# Mutating an antibody Fv against a bacterial nucleotidyltransferase domain protein

The target was a bacterial polymerase beta nucleotidyltransferase domain-containing protein.

Target sequence (residues named without a prefix): MDFPHKAAVIQTILDAAPGIKKIFLFGSRARGDNKNPHADIDIGIIGSRKADFSVLAKIADALDCLDTLYSIDVSDFTERNDAFSQQAFSEMVVLYEKK

Starting Fv (heavy chain H: and light chain L:, each numbered sequentially): VH: QVQLQESGPGLVKPSETLSLTCTVSGGSISHFSWSWIRQPPGKGLEWIGYIDFGGDAYYNPSLRSRVTISVDTSKNQFSLKLSSVTAADTAVYYCARLLLRITAKREDRNIWGQGTMVTVSS VL: DIQMTQSPSSLSASVGDRVTITCQASQDISSYLNWYQQKPGKAPKLLIYDASKLLTGVPSRFSGSGSGTDFTFTISSLQPEDIATYYCQQNYDYPLTFGLGTKVDIK

Predicted starting complex, target first:
Amino acid sequence: MDFPHKAAVIQTILDAAPGIKKIFLFGSRARGDNKNPHADIDIGIIGSRKADFSVLAKIADALDCLDTLYSIDVSDFTERNDAFSQQAFSEMVVLYEKK
Amino acid sequence: QVQLQESGPGLVKPSETLSLTCTVSGGSISHFSWSWIRQPPGKGLEWIGYIDFGGDAYYNPSLRSRVTISVDTSKNQFSLKLSSVTAADTAVYYCARLLLRITAKREDRNIWGQGTMVTVSS
Amino acid sequence: DIQMTQSPSSLSASVGDRVTITCQASQDISSYLNWYQQKPGKAPKLLIYDASKLLTGVPSRFSGSGSGTDFTFTISSLQPEDIATYYCQQNYDYPLTFGLGTKVDIK
């Protein structure tokens, strides 16, 4: 599913954090039920290991430089299987997957 | 500090292509989006479009069929081409880092070039 | 496209007068509205963002208000250096669009 600046968003995340295996969209944008260009983009990442605070902060800082109408919220789903993660996985749209 | 400077021919013949370049100095073109705006003499401002550093461009529908915006990160430049020009395309052309989302944290990122007059005349 | 209807197109006022300019959007744009000042021969300068938030360094005599479709820009006490054309601009959605401008003069 496309959203404005998708390629630049993916590139920004990959440049900020090595070891990313998967980047995906979840939430209302993944379900296709929001029309507000300023609605948040909910992004999940999966990496080779769980992201610590410094990695998430680096991603957030890099995305803050990217100028988009929407705000971007990035969450780490590495090795998660709780109920929230299962909901996100059930609706996810894969944006990037390392081959 | 970041500065933007437009360059290109000030006179373009009807039916030809208007071509302008914006050179970014004092900062990197990477990680930002870059706009072209024009203002016909004595008239208001018209947003032409913009390009992100990943190469995705968005154009005003009124000009979309005639406009191309490009970025060259190696030269720290972005450019405007407007084809099939007429006298109606006579304007001051500005390049800008025109923020799409402004916050208190990002106030200082809204930067305009000085503008360059382009006249379309035979 | 979101049309921005700005009024008046021009006005003249005395130094010290309160000046009011209005801008109406063709659809609800929440508070995603900016105000620019443009002096002759110069690029526009951003004064106000998010309808009401003053950029750092902009004199406090400038203010903005409104949300949805109706917005107001005010100069509380007009000064000689405020002679300019003022534009509203929405950044709610593409394409970004401007009002036609209000030319402010001193009589």
């Amino acid at each position: 599913m496309d959203f404005p600046h998708k390629a630049a968003v993916i590139q920004t995340i990959l440049d900020a954090a090595p070891g990313i295996k998967k980047i995906f969209l979840f939430g209302s944008r993944a379900r296709g039920d929001n029309k507000n260009p300023h609605a948040d983009i909910d992004i999940g990442i999966i990496g080779s290991r769980k992201a610590d605070f410094s990695v998430l902060a680096k991603i957030a800082d890099a995305l803050d430089c990217l100028d988009t109408l929407y705000s971007i919220d990035v969450s780490d789903f590495t090795e998660r299987n709780d109920a929230f993660s299962q909901q996100a996985f059930s609706e996810m749209v894969v944006l990037y997957e390392k081959k | 500090q970041v500065q933007l400077q437009e360059s290109g021919p000030g006179l373009v013949k009807p039916s030809e292509t208007l071509s302008l370049t914006c050179t970014v100095s004092g900062g990197s073109i990477s990680h930002f989006s870059w706009s072209w705006i024009r203002q016909p003499p004595g008239k208001g401002l018209e947003w032409i479009g913009y390009i992100d550093f990943g190469g995705d461009a968005y154009y005003n529908p009124s000009l979309r069929s005639r406009v191309t915006i490009s970025v060259d990160t190696s030269k720290n430049q972005f450019s405007l081409k407007l084809s099939s020009v007429t006298a109606a395309d006579t304007a001051v052309y500005y390049c800008a880092r025109l923020l799409l989302r402004i916050t208190a944290k990002r106030e200082d990122r809204n930067i305009w070039g000085q503008g360059t007059m382009v006249t379309v005349s035979s | 496209d979101i049309q921005m209807t700005q009024s008046p197109s021009s006005l003249s006022a005395s130094v010290g007068d309160r000046v009011t300019i209005t801008c109406q959007a063709s659809q609800d744009i929440s508070s995603y509205l900016n105000w620019y000042q443009q002096k002759p021969g110069k690029a526009p300068k951003l004064l106000i963002y998010d309808a009401s938030k003053l950029l750092t360094g902009v004199p406090s005599r400038f203010s903005g208000s409104g949300s949805g479709t109706d917005f107001t820009f005010t100069i509380s006490s007009l000064q000689p250096e405020d002679i300019a054309t003022y534009y509203c601009q929405q950044n709610y959605d593409y394409p970004l669009t401007f009002g036609l401008g209000t030319k402010v003069d001193i009589k």

All structures and binding outcomes described here were computed predictions, not measurements.

Mutant 1. With L:Tyr94 changed to Gln, predicted binding deteriorated. In the starting design, this CDR-L3 tyrosine hydrogen-bonded to the target's His5 and packed against Leu69. Glutamine can form hydrogen bonds but lacks the broad ring, which may have been needed against the leucine. The mutant could not be placed reliably on the target, and the starting design remained the reference, the best design so far.

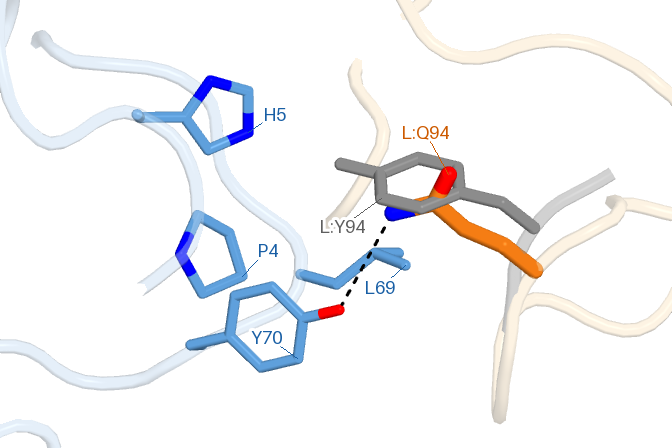
L:Tyr94 to Gln, with the old side chain in gray, the new one in orange, and target residues Pro4, His5, Leu69 and Tyr70 in blue. Dashes in these pictures mark polar contacts in a single prediction; the discussion ignores those that don't recur across predictions.

Mutant 2. Introducing L:Asn91 to Leu and L:Tyr92 to Leu raised predicted affinity. Both original CDR-L3 residues had hydrogen-bonded through their backbones to His38, and the tyrosine had packed against Pro37 and His38. The leucines only grazed Leu69, while L:Tyr32 lost its contact with His38 and L:Tyr94 gained one with Tyr70. This shift toward the hydrophobic Leu69 and Tyr70 may explain the gain, though neither mutation was tested alone. Both entered the reference.

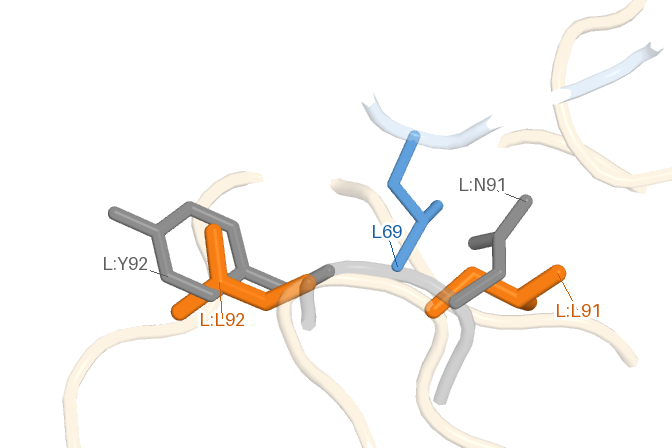
L:Asn91 to Leu and L:Tyr92 to Leu beside target Leu69, with the old binder superimposed on the new pose.

Mutant 3. Applied to the reference, H:Arg109 to Phe strongly disfavored modelled binding. This CDR-H3 arginine had only brushed Asp64 and Cys65, yet the mutant gave no dependable complex. Its positive charge probably suited this acidic part of the target in a way that a neutral ring could not. The arginine was kept.

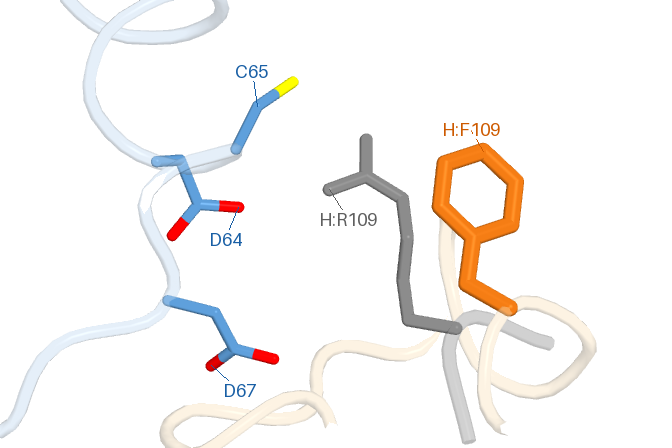
H:Arg109 to Phe, overlaid on the earlier pose, with target Asp64, Cys65 and Asp67.

Mutant 4. Relative to the reference, H:Phe32 to Lys with H:Lys105 to Gly was predicted to disfavor complex formation greatly. The CDR-H1 phenylalanine had rested against Cys65, and the CDR-H3 lysine had formed a salt bridge with Asp61. Neither replacement held a lasting contact, and backbone hydrogen bonds from H:His31 to Leu66 and H:Leu100 to Asp67 also vanished. A new salt bridge from H:Arg97 to Asp67 and renewed light-chain contacts with His38 evidently did not compensate. Both mutations were dropped, their separate effects unknown.

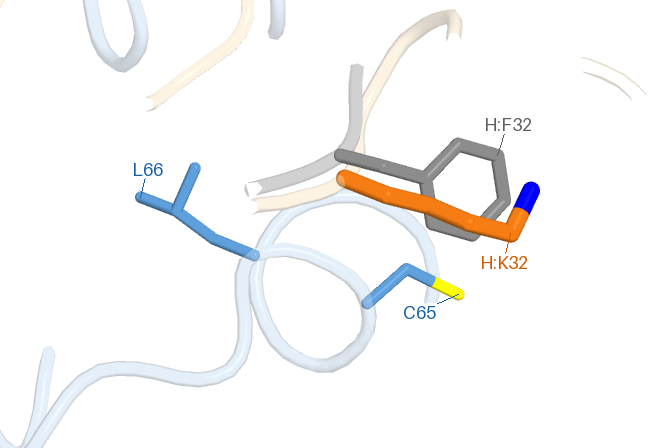
H:Phe32 to Lys, with target Cys65 and Leu66.

Mutant 5. Within the binder, H:Leu99 to Tyr together with L:Tyr94 to Gln sharply decreased computed affinity. The CDR-H3 leucine had made only glancing contact with Asp67, whereas L:Tyr94 had hydrogen-bonded to the Leu69 backbone and packed against Leu69 and Tyr70. No trustworthy pose emerged. Losing that ring probably contributed, as in mutant 1, but the effect of H:Leu99 to Tyr was not isolated. Neither was retained.

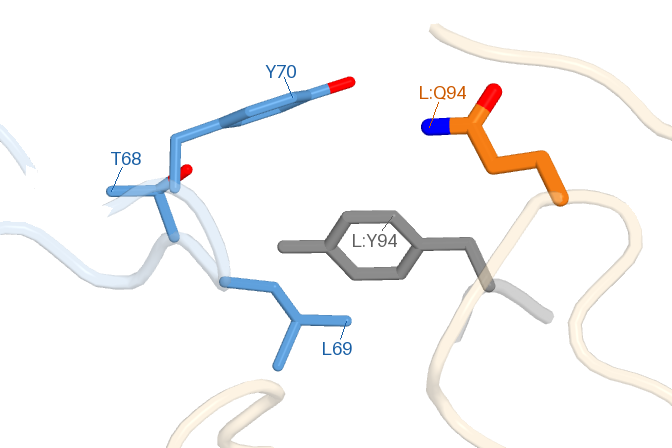
L:Tyr94 to Gln, with target Thr68, Leu69 and Tyr70.

Mutant 6. The binder was changed by H:Glu107 to Gln, and what followed was enhanced predicted binding. Neither residue at this CDR-H3 position touched the target consistently, so contacts did not explain the result. Glutamine keeps roughly the shape of glutamate without its charge, which may have eased longer-range repulsion from Asp61, Asp64 and Asp67. The mutation was carried forward.

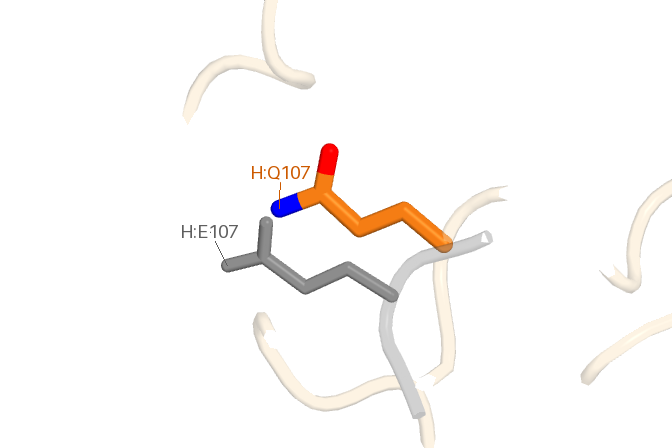
H:Glu107 to Gln, with no target residue near enough to be drawn.

Mutant 7. For the H:Asp56 to Thr mutant, binding was predicted to deteriorate severely. The CDR-H2 aspartate had lain against His5 and hydrogen-bonded to its backbone. A carboxylate is a good acceptor for a backbone NH, and the neutral, branched threonine may have been unable to reproduce that arrangement. The mutant's placement was too uncertain to check this, and the aspartate stayed.

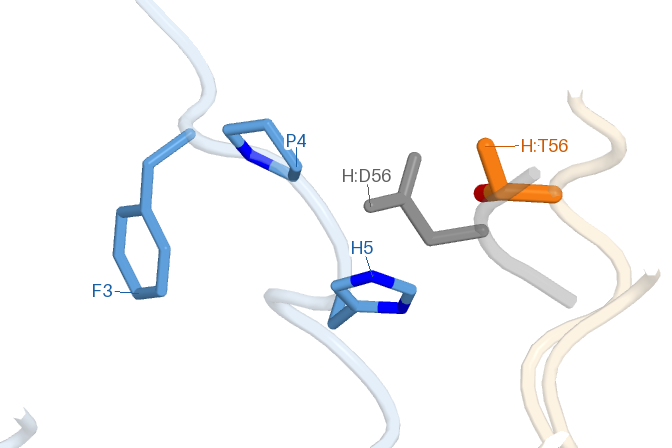
H:Asp56 to Thr, with target Phe3, Pro4 and His5.

Mutant 8. Introducing H:Phe53 to Leu and H:Gly54 to Phe into CDR-H2 greatly lowered expected affinity. H:Phe53 had covered a helical patch formed by Ala8, Gln11 and Leu66, while the glycine had just reached Ala7 and Ala8. Leucine may have filled the patch less well, or the new ring may have crowded the helix. With two mutations and no reliable structure, the cause remained open. Both were discarded.

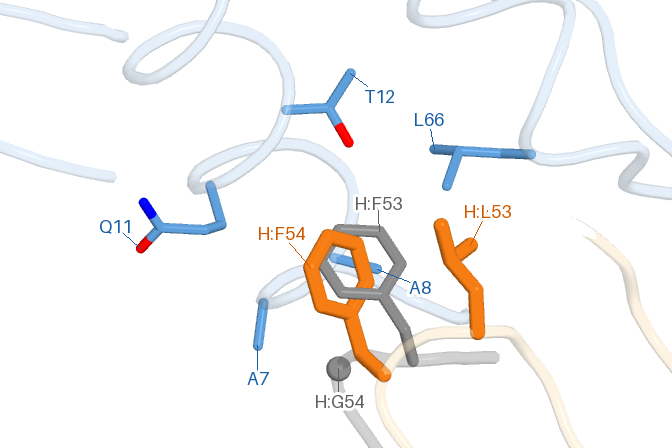
H:Phe53 to Leu and H:Gly54 to Phe, with target Ala7, Ala8, Gln11, Thr12 and Leu66.

Mutant 9. Applied to the reference, L:Asp93 to His favored predicted binding. The CDR-L3 aspartate had both packed against His38 and hydrogen-bonded to it, whereas histidine kept only the packing. The gain therefore came despite a lost hydrogen bond. A ring may have fitted better against His38, or shedding another negative charge may have helped. This mutant became the reference.

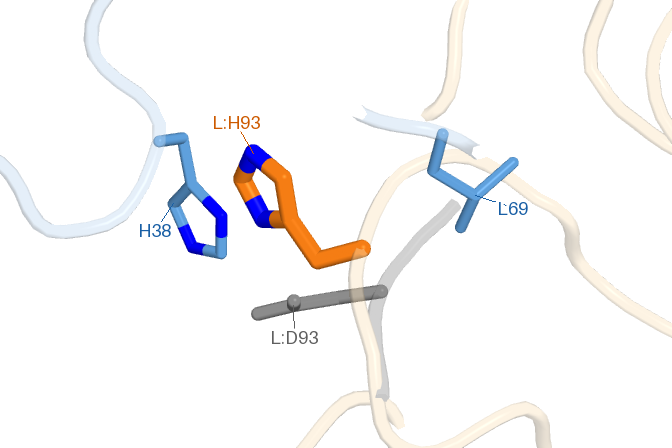
L:Asp93 to His, with target His38 and Leu69.

Mutant 10. Relative to the reference, H:Phe32 to Trp with H:Phe53 to Leu seemed in the model to disfavor complex formation heavily. The first phenylalanine had packed against Cys65, and the second against Ala8, Gln11 and Leu66. The mutant had no well-defined pose. Tryptophan may have been too large or leucine too small, but as in mutant 8, H:Phe53 to Leu could not be judged alone. Both phenylalanines were kept.

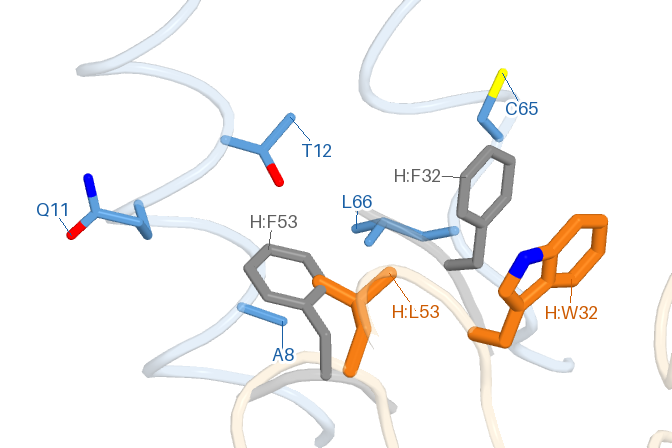
H:Phe32 to Trp and H:Phe53 to Leu, with target Ala8, Gln11, Thr12, Cys65 and Leu66.

Mutant 11. Within the binder, the L:Tyr94 to Glu change decreased predicted affinity steeply. By now the tyrosine hydrogen-bonded to Thr68 and the Leu69 backbone while lying against Leu69 and Tyr70. Glutamate, like glutamine earlier, yielded no convincing complex. Both lack the ring, which suggested a shared cause, and a charge beside hydrophobic residues may have added a penalty. The tyrosine remained.

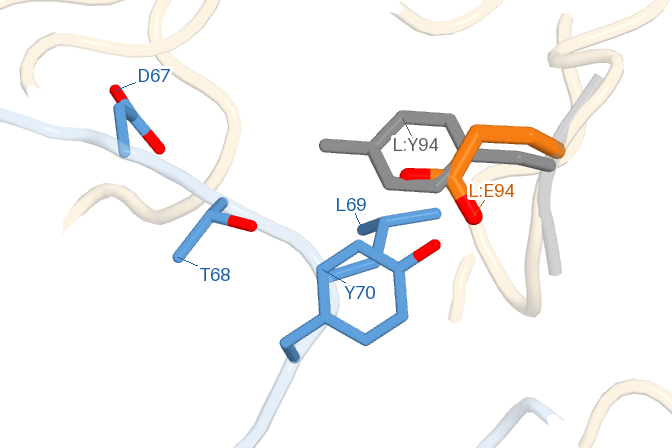
L:Tyr94 to Glu, overlaid on the earlier pose, with target Asp67, Thr68, Leu69 and Tyr70.

Mutant 12. The binder was changed by H:Leu100 to Tyr, and the predicted consequence was impaired binding. Tyrosine preserved this CDR-H3 position's backbone hydrogen bond to Asp67 and its packing against Asp67 and Leu69, and also reached Thr68. However, H:Arg109 lost its packing against Cys65. The larger side chain may have gained a local contact at the expense of the loop's overall fit. Leucine was retained.

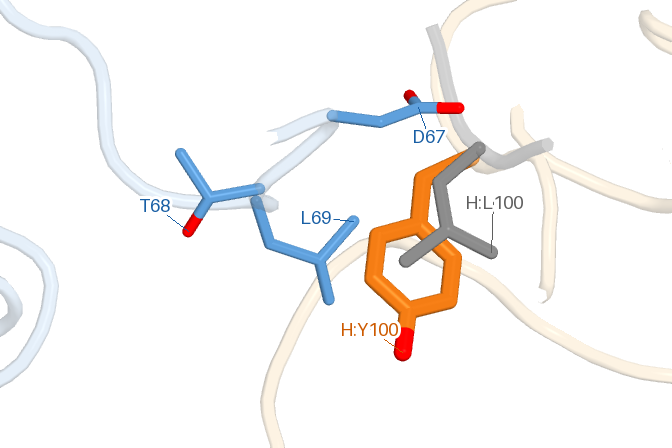
H:Leu100 to Tyr, with target Asp67, Thr68 and Leu69.

Mutant 13. For the mutant combining H:Tyr50 to Glu and H:Arg101 to Tyr, computed binding deteriorated greatly. The CDR-H2 tyrosine had hydrogen-bonded to His5 and packed against it, and the CDR-H3 arginine had bonded to Asp67 through its backbone. The new complex could not be modelled with confidence. Losing the ring at His5 or making the binder more negative could each have been responsible. Neither mutation was adopted.

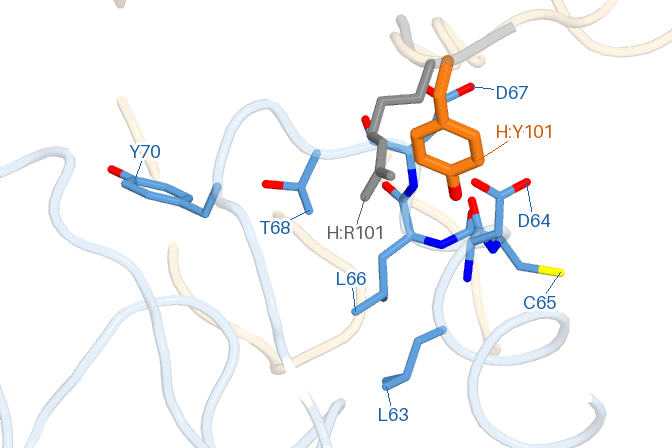
H:Arg101 to Tyr, overlaid on the earlier pose, with target Leu63 through Thr68 and Tyr70.

Mutant 14. Introducing H:Asp56 to Met lowered modelled affinity by a wide margin. Where aspartate had packed against His5 and bonded to its backbone, methionine found no stable contact. H:Arg109 also lost its packing with Cys65, and L:Tyr94 its hydrogen bond to Thr68. Together with the threonine result, this suggested that the site preferred a short carboxylate. The reference was unchanged.

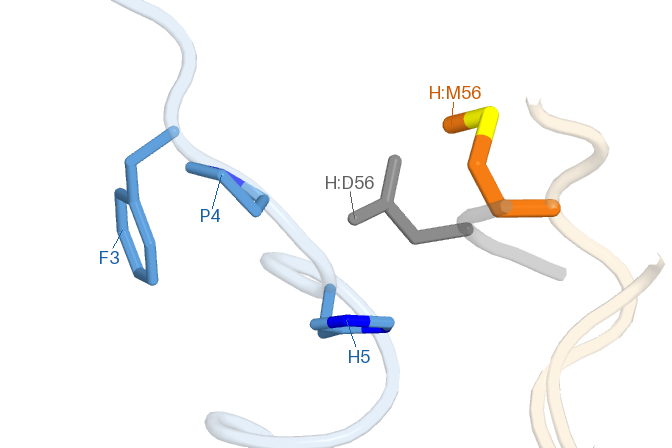
H:Asp56 to Met, with target Phe3, Pro4 and His5.

Mutant 15. Applied to the reference, H:His31 to Arg strongly disfavored predicted binding. The CDR-H1 histidine had lightly touched Asp15, Cys65 and Leu66. Arginine packed against Cys65 and H:Asp56 gained a hydrogen bond to the Lys6 backbone, but H:Arg109 lost its own packing with Cys65. The two arginines may have competed for that spot, although the contacts did not account for so large a drop. Histidine was kept.

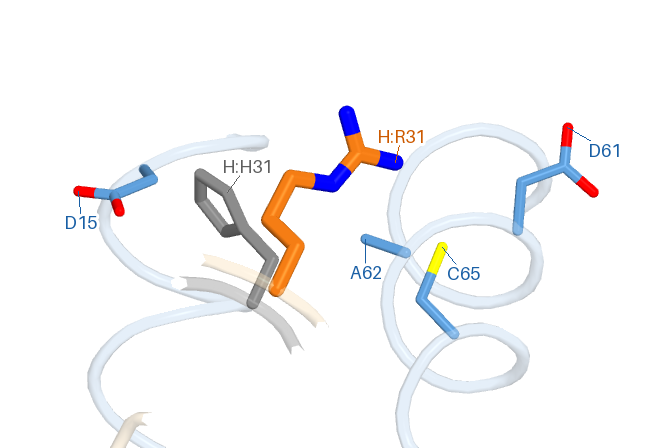
H:His31 to Arg, with target Asp15, Asp61, Ala62 and Cys65.

Mutant 16. Relative to the reference, H:Leu98 to Met was predicted to disfavor complex formation severely. The leucine, near the start of CDR-H3, had scarcely met Asp67, and the mutant could not be positioned reliably. Direct contacts explained little here, but the branched side chain may have supported the loop's shape. The mutation was not carried forward.

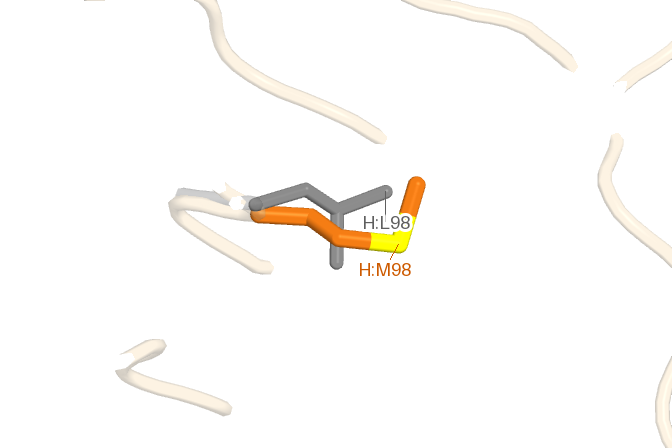
H:Leu98 to Met, overlaid on the earlier pose, with no target residue near enough to be drawn.

The best design overall was mutant 9, which carried L:Asn91 to Leu, L:Tyr92 to Leu, L:Asp93 to His and H:Glu107 to Gln. It was predicted to bind far better than the starting Fv, and its interface was modelled with confidence.

Final sequence: VH: QVQLQESGPGLVKPSETLSLTCTVSGGSISHFSWSWIRQPPGKGLEWIGYIDFGGDAYYNPSLRSRVTISVDTSKNQFSLKLSSVTAADTAVYYCARLLLRITAKRQDRNIWGQGTMVTVSS VL: DIQMTQSPSSLSASVGDRVTITCQASQDISSYLNWYQQKPGKAPKLLIYDASKLLTGVPSRFSGSGSGTDFTFTISSLQPEDIATYYCQQLLHYPLTFGLGTKVDIK

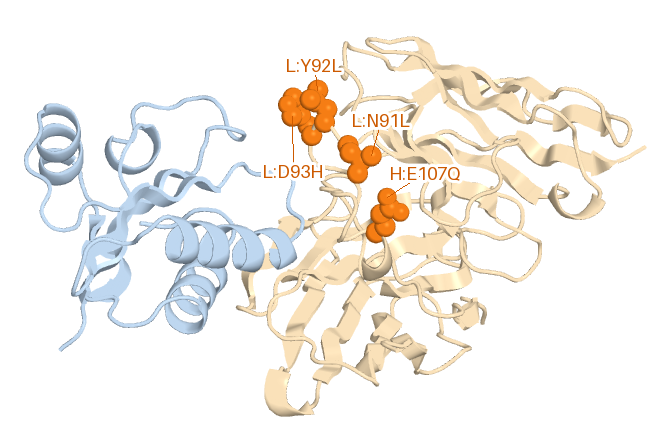
The whole final complex, with the target in pale blue, the binder in pale orange, and side chains that differ from the start as orange spheres.

The predictions favored a binder that held the target from Asp64 to Tyr70. At the acidic end, H:Arg106 and H:Arg109 formed salt bridges with Asp64. In the middle, H:Phe32 covered Cys65, H:Ser33 bonded to the Leu66 backbone, and the backbones of H:Leu100 and H:Arg101 bonded to Asp67. The hydrophobic end suited leucines at H:100 and L:96 against Leu69, and a tyrosine at L:94 that supplied both packing and hydrogen bonds.

A second anchor lay around His5, which hydrogen-bonded with the aromatic H:Tyr50 and the short, acidic H:Asp52 and H:Asp56. Beside it, the ring of H:Phe53 spanned Ala8, Gln11 and Leu66. The predicted gains came from outside these anchors: paired leucines at L:91 and L:92, histidine at L:93 against His38, and a neutral amide at H:107.

The predictions argued against removing the ring at L:94, exchanging H:Arg109 for a neutral ring, or enlarging H:Leu100, and less directly against altering H:Phe32, H:Tyr50 or H:Phe53, which were changed only in double mutants. Removing negative charge was favored at H:107 and L:93 but not at H:56, where the aspartate bonded to the target's backbone. Even residues with little target contact, such as H:His31 and H:Leu98, were predicted to be costly to replace.